Side-chain substitutions in a minibinder against a Mariprofundus ferrooxydans protein

The target was a phosphoglycerate mutase family domain protein from Mariprofundus ferrooxydans: MKRMILLRHAKSSWAQPALNDFERPLNKRGKRDAPIMGMRLKRQKKLPDKIVSSPAKRAISTAGIIAKQLDIPKSAIRKEPGIYDASAIELLAIIRNWQNAWETVLMVGHMPGIADLAWLLVENEVGPVPTCSVLEIELEINHWSDAGPGCGRLACVMTPKESAG

The starting design was an 82-residue helical minibinder: MYEEKLKEFRKYISDDPEAFRLYDEILREIERLPSKLRERAREFFLRVLADIAKYGKKNPGVAETWLRDFLAFVKRLNRKNR

In silico complex, binder last:
Amino acid sequence: MKRMILLRHAKSSWAQPALNDFERPLNKRGKRDAPIMGMRLKRQKKLPDKIVSSPAKRAISTAGIIAKQLDIPKSAIRKEPGIYDASAIELLAIIRNWQNAWETVLMVGHMPGIADLAWLLVENEVGPVPTCSVLEIELEINHWSDAGPGCGRLACVMTPKESAG
Amino acid sequence: MYEEKLKEFRKYISDDPEAFRLYDEILREIERLPSKLRERAREFFLRVLADIAKYGKKNPGVAETWLRDFLAFVKRLNRKNR
Repeated sequence: MKRMILLRHAKSSWAQPALNDFERPLNKRGKRDAPIMGMRLKRQKKLPDKIVSSPAKRAISTAGIIAKQLDIPKSAIRKEPGIYDASAIELLAIIRNWQNAWETVLMVGHMPGIADLAWLLVENEVGPVPTCSVLEIELEINHWSDAGPGCGRLACVMTPKESAG
Repeated sequence: MYEEKLKEFRKYISDDPEAFRLYDEILREIERLPSKLRERAREFFLRVLADIAKYGKKNPGVAETWLRDFLAFVKRLNRKNR
């Protein structure tokens, strides 16, 4: 059985118009939310064997913050250019090439691909996926190459929602 | 708008008879879904077609593989939502 943790990158900034999309950094809220979500993952003992991330600044920054909370060195994060601006079908193709030794993989990516991928894998409609959301999917497969429609179950959804309100 | 976009992408699969058969079957399966799921499935399918248009000529067999995946997904949705 394989386990996938899908994470939509934390909130990014539009404040620097000279930067292209690839280079947009996390904003203040994103820098606050990412450590919170990393701590929640650690507290639940849902530790990945491998972290795979889009190389876009907002995604790799989120992955780095999460890795720090999980005591995983940033150098262990695998950058996967194909995740940037990927559709769910492109993401599925990437997943099918993962090493079978990896049992639990955290993937940091973008909308709408993350939500569509979850829907494809678990068949149940997946609701809104705000920035920095975590979707945990348990996959009933022995090999990543067997990943496909309906192979998984949505085990957990976590979002950075906690306000005093 | 959905129908207009379908016509735009159709040309990227029309030279592959198996891909076209899968495409046609997917269209029928989408229309059987409940209306809420139908609209979301249409949007998802348009993104699949855009990917095929982008990558299909460089990657033989991609259209058939991705259309088979999507068809399996929609068929399971129909079984589950009746």

The target site combined hydrophobic helical residues (I89, L92, A93, P112, W119 and L120) with charged ones (E90, R96 and D116), while loops supplied S87, E123, E125 and P149. The binder met this surface with its third and fourth helices. Below, positions up to 82 belong to the binder, and those from 85 upward belong to the target.

All structures and outcomes described here were computed, and none was measured experimentally. Each mutant was made from and compared with the best design so far, called the parent.

1. F44V in helix 3 and F70Y in helix 4 were together predicted to be helpful. F44 had lain against target A88, D116, W119 and L120, and the smaller valine kept only D116 and W119. Y70 reached target I89, whereas F70 had made no consistent contact. Elsewhere, binder R40 exchanged a backbone hydrogen bond to V126 for one to A115, and D51 gained one to S87. Less bulk at position 44 may have let the helices settle differently, although neither mutation was tested alone. Both were carried forward.

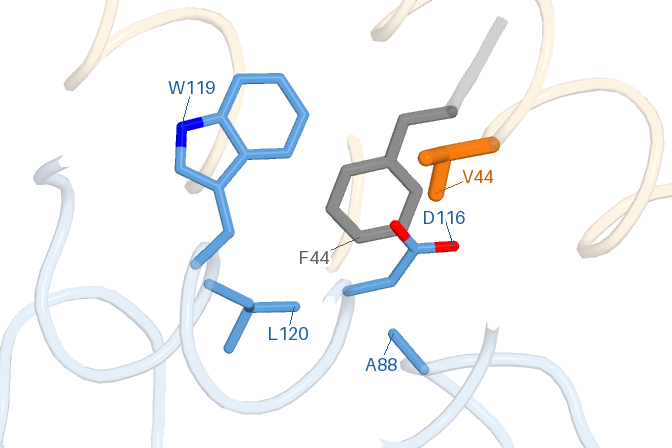
F44V, with the old side chain in gray, the new one in orange, and target A88, D116, W119 and L120 in blue. Throughout, dashed lines are the polar contacts of just the one model drawn; the text goes by what most predictions agree on, which may be fewer bonds.

2. Combining V48W in helix 3 with Y70M was predicted to be harmful. Tryptophan kept the valine's contact with target I89 and added L120, but methionine lost the tyrosine's hold on I89. Binder D51 also lost its bond to the S87 backbone, and R47 left P112. The large indole may have displaced its neighbours, or the missing tyrosine may have mattered more. The parent was retained.

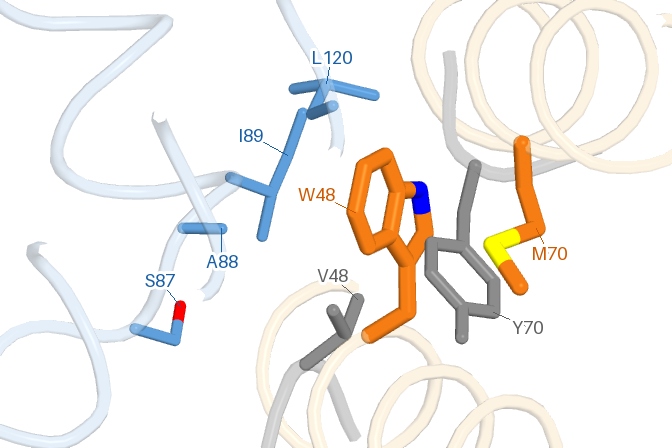
V48W and Y70M beside target S87, A88, I89 and L120.

3. The mutant carrying R47M in helix 3 and D69N in helix 4 was predicted to be severely harmed. In the parent, R47 had rested on target P112 and formed a salt bridge with D116, while D69 had touched L92 and paired with R96. The mutant could not be placed on the target with confidence. Removing a complementary charge from each helix was a plausible cause, and both mutations were discarded.

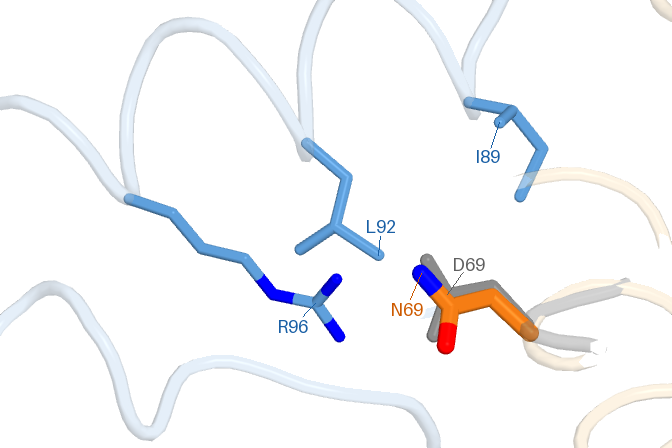
D69N, overlaid on the parent's pose, with target I89, L92 and R96.

4. For A72R and F73Y, both in helix 4, the prediction was strongly harmful. A72 had only grazed target P149, whereas F73 had sat among W119, L120, E123 and P149. No reliable binding arrangement emerged. A hydroxyl may have been costly to bury in this largely nonpolar patch, or the long arginine may have found no room. The parent stood.

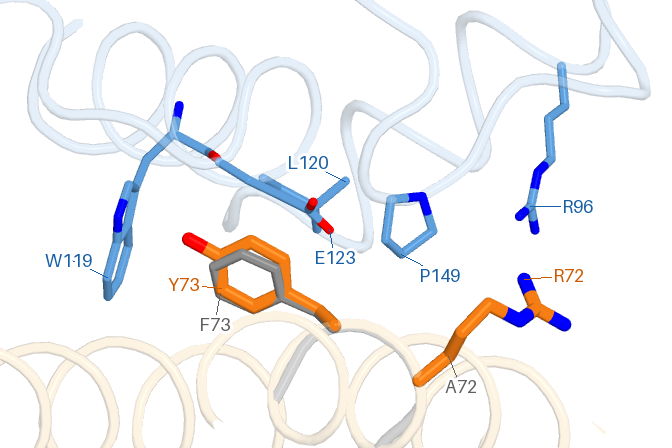
F73Y and A72R, superimposed on the parent's pose, near target R96, W119, L120, E123 and P149.

5. W66R with F73E, again in helix 4, was predicted to be very harmful. W66 had covered target I89, E90 and A93, and F73 had occupied the patch around W119 and L120. With both rings replaced by charged groups, the binder's position became uncertain. Hydrophobic burial was probably lost in two places, and the new glutamate may have been repelled by target E123. Neither mutation was kept.

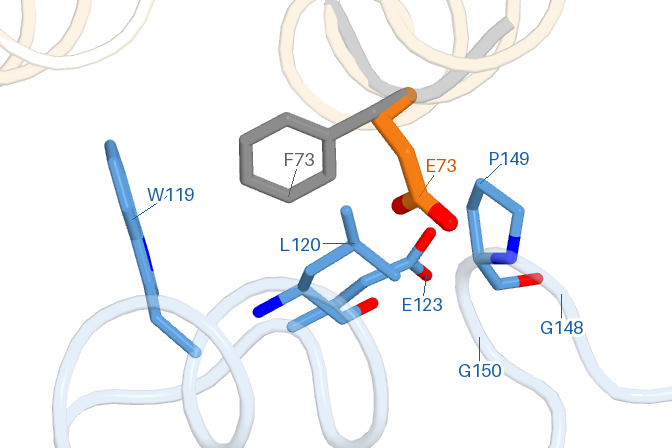
F73E, placed on the parent's pose, among target W119, L120, E123 and P149.

6. R47K, paired with K80E near the end of helix 4, was predicted to be markedly harmful. Lysine preserved the charge at position 47 but only brushed target S87, P112 and D116, without the salt bridge. K80 had donated hydrogen bonds to the target's E123 backbone and N124, whereas E80 scarcely reached E123. Charge alone apparently did not reproduce arginine's contacts, though placing an acid beside E123 could also have explained the result. The parent was unchanged.

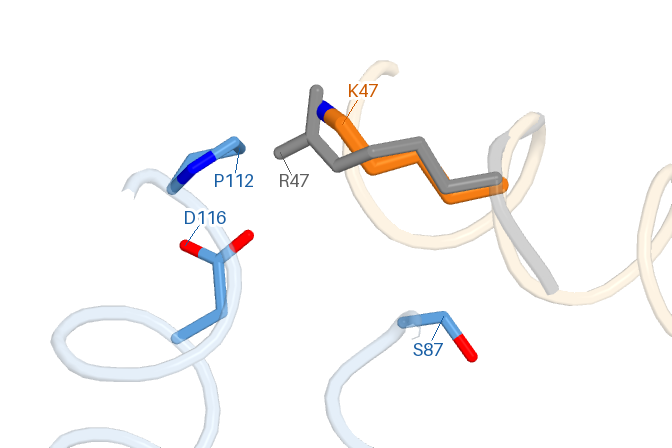
R47K with target S87, P112 and D116.

7. Y55H in helix 3 and W66F in helix 4 made a pair predicted to be helpful. Histidine kept the tyrosine's hydrogen bond to target E90 without packing against it, and phenylalanine covered I89, E90 and A93 as tryptophan had. Binder K54 gained a hydrogen bond to the D85 backbone, R47 met S87 and D69 met I89, while F73 lost contact with E123. The smaller rings may have allowed a closer fit around I89. This mutant became the parent.

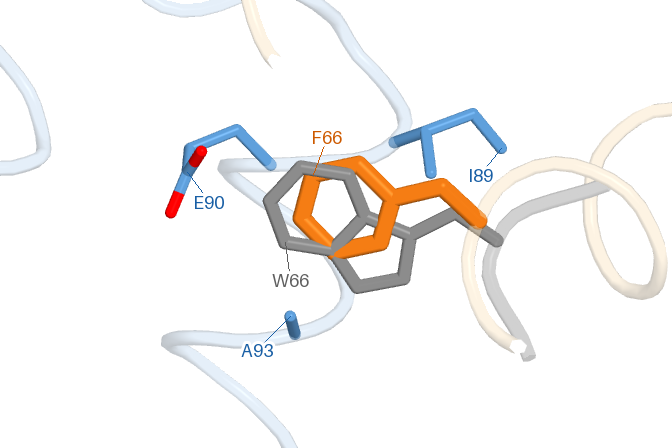
W66F against target I89, E90 and A93.

8. Introducing R40V in helix 3 along with K80N was predicted to be highly harmful. R40 had bonded to the backbone of target A115, paired with D116 and lain against W119, and valine kept only the last of these. N80 still hydrogen-bonded to E123, in place of the lysine's bond to that residue's backbone. Shortening both side chains may have weakened this end of the modelled interface, but their shares could not be separated. Both mutations were dropped.

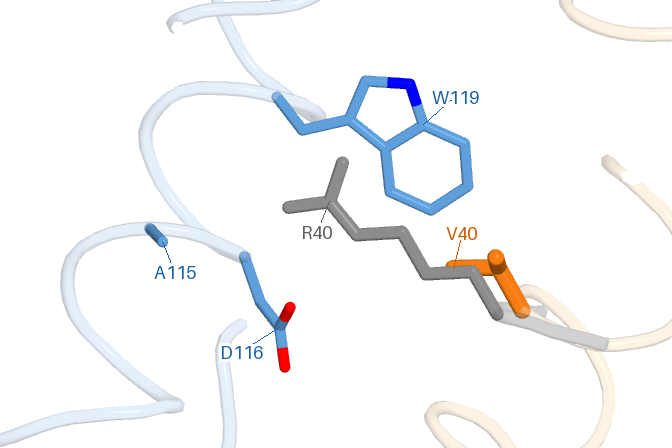
R40V next to target A115, D116 and W119.

9. K5L in helix 1 and T65Q in helix 4 were predicted to be harmless, leaving the design about level with the parent. Position 5 made no steady contact with the target in either form. T65 had made none either, and glutamine only skimmed target R96. Both positions appeared to lie outside the working interface, and the parent was kept.

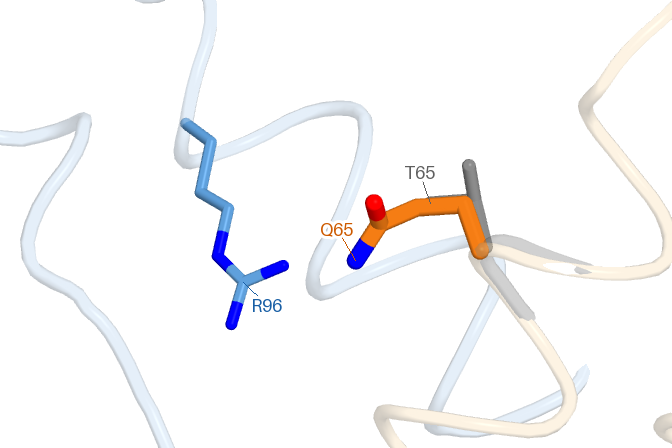
T65Q and target R96.

10. A strongly harmful effect was predicted for R40K with F73L. Lysine retained the salt bridge to target D116 and the contact with W119, but lost the bond to the A115 backbone. Leucine touched W119, L120 and P149, just as phenylalanine had. Binder R47 also left S87, and F66 left A93. These modest changes did not readily explain so large an effect, although leucine may have filled the patch less well than a flat ring. The mutant was set aside.

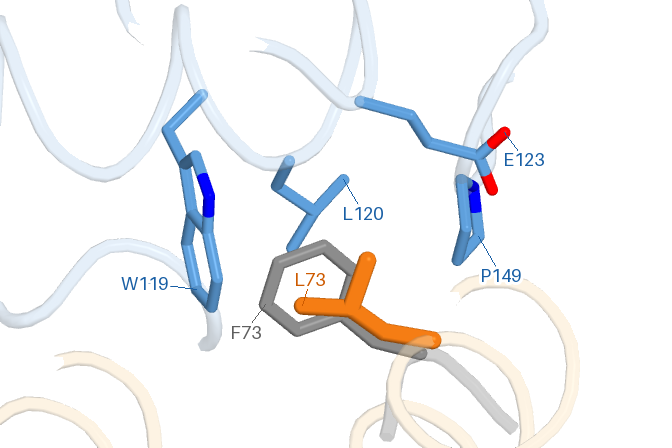
F73L among target W119, L120, E123 and P149.

11. The adjacent mutations D69E and Y70I were predicted to be harmful. Glutamate maintained the salt bridge with target R96 and the contact with I89 but lost L92, while isoleucine still met I89. The contacts gave only a partial explanation: the longer acid or the branched aliphatic side chain may have fitted less closely. Neither was carried forward.

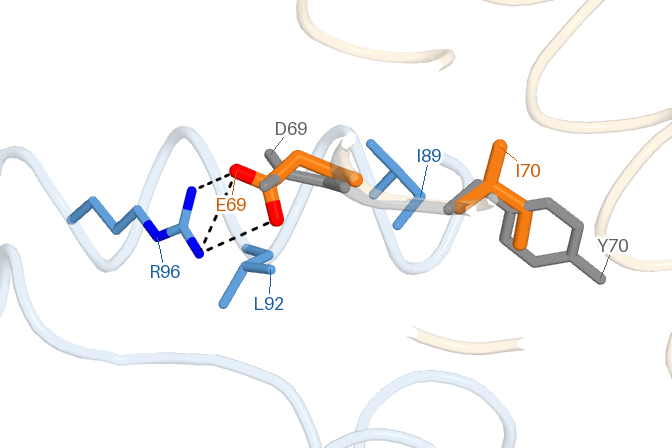
D69E and Y70I beside target I89, L92 and R96.

12. In helix 3, E43R together with D51L was predicted to be severely harmful. E43 had no lasting target contact, but D51 had hydrogen-bonded to both the side chain and backbone of target S87, close to the like-charged E90. The mutant yielded no trustworthy pose. Leucine could not supply those bonds, which may have outweighed any relief of repulsion, though an effect of R43 could not be excluded. The parent remained.

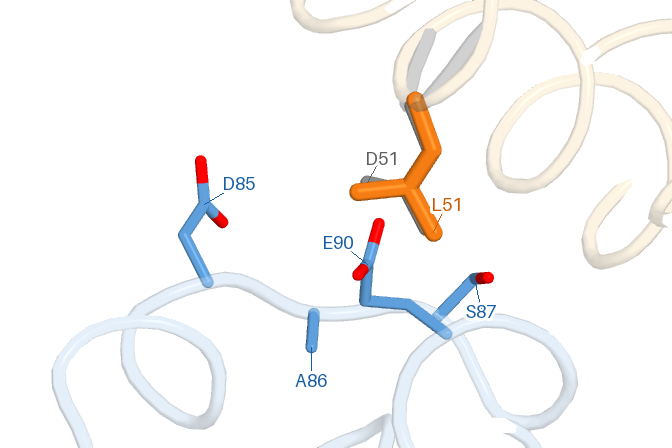
D51L, laid onto the parent's pose, with target D85, A86, S87 and E90.

13. R76P and L77V, late in helix 4, were predicted to do great harm. R76 had formed a salt bridge with target E123 and a hydrogen bond to the P149 backbone, and had packed against both residues. Proline kept only the packing on E123, and valine hardly reached W119, on which L77 had rested. Because proline lacks the amide hydrogen needed within a helix, it may also have disturbed the binder's backbone. Both mutations were rejected.

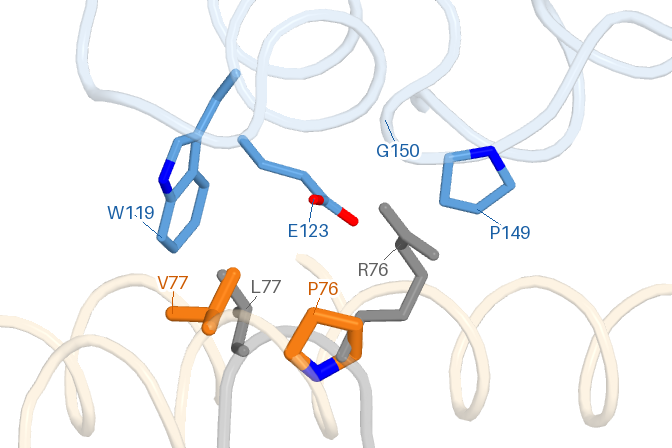
R76P and L77V near target W119, E123, P149 and G150.

14. The combination of F66L and Y70W was predicted to be very harmful. Leucine held on to target I89 but gave up E90 and A93, while tryptophan contacted I89 as tyrosine had. Reduced coverage at position 66, excess bulk at position 70, or both could have been responsible. The parent was retained.

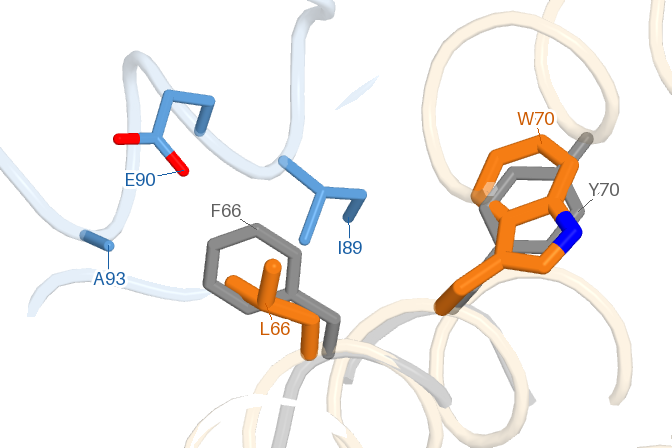
F66L and Y70W against target I89, E90 and A93.

15. R40M with D51S was predicted to be harmless, with no clear change from the parent. Methionine lost the arginine's polar bonds to target A115 and D116 but lay against W119 and E125. Serine hydrogen-bonded to S87 and E90, removing the acid beside E90, and binder K54 exchanged its bond to D85 for a salt bridge with E90. The polar bonds of R40 thus appeared dispensable in this setting, although gains around S51 may have masked a cost. The mutant was not adopted.

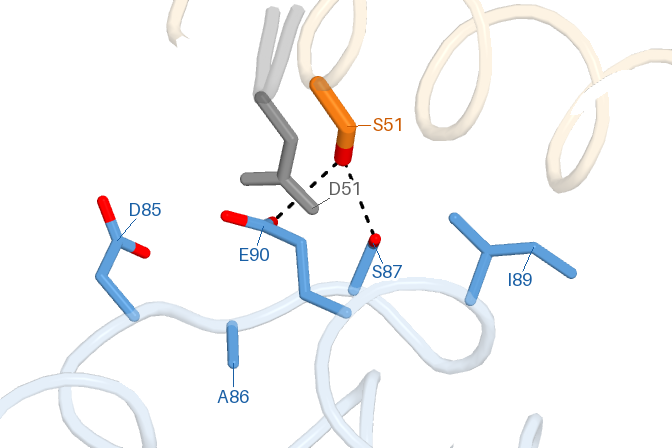
D51S with target D85, A86, S87, I89 and E90.

The best design overall was mutant 7, which carried F44V, Y55H, W66F and F70Y. It was predicted to be far better than the start, and its interface was modelled with confidence.

Its sequence was: MYEEKLKEFRKYISDDPEAFRLYDEILREIERLPSKLRERAREVFLRVLADIAKHGKKNPGVAETFLRDYLAFVKRLNRKNR

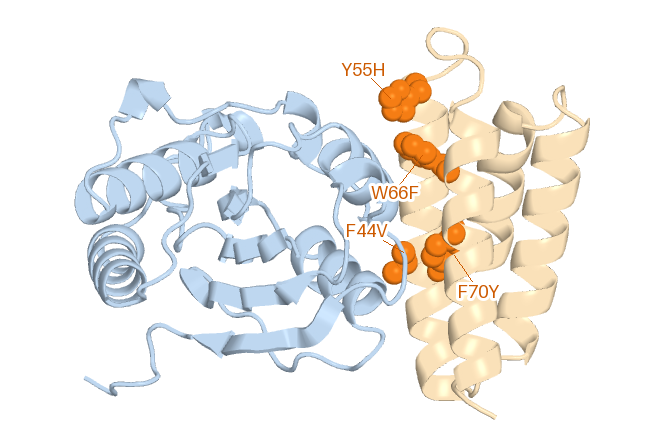
The final complex, with the target in pale blue, the binder in pale orange and side chains that differ from the start as orange spheres.

Because mutations came in pairs, the preferences of single positions remained inferences. The predictions favored a binder that covered two hydrophobic patches with aromatic rings: F66 and Y70 around target I89, supported by V48, and F73 on W119, L120 and P149, with L77 alongside. Larger was not necessarily better, since the preferred design had valine at position 44, histidine at 55 and phenylalanine at 66.

Around these patches, the predictions favored polar partners matched in length and charge: D69 for target R96, R76 and K80 for E123, H55 for E90, and R47 near P112 and D116. Position 51 suited a small hydrogen-bonding residue facing S87. Position 40 suited arginine lying across W119, with methionine tolerated in the company of S51. The predictions disfavored charged or aliphatic replacements for the interface rings at 66, 70 and 73, extra bulk at 48, 70 or 73, leucine at 51, an acid at 80 and proline within helix 4. Even the charge-preserving exchanges at 40, 47 and 69 appeared only in mutants predicted to be worse than their parent.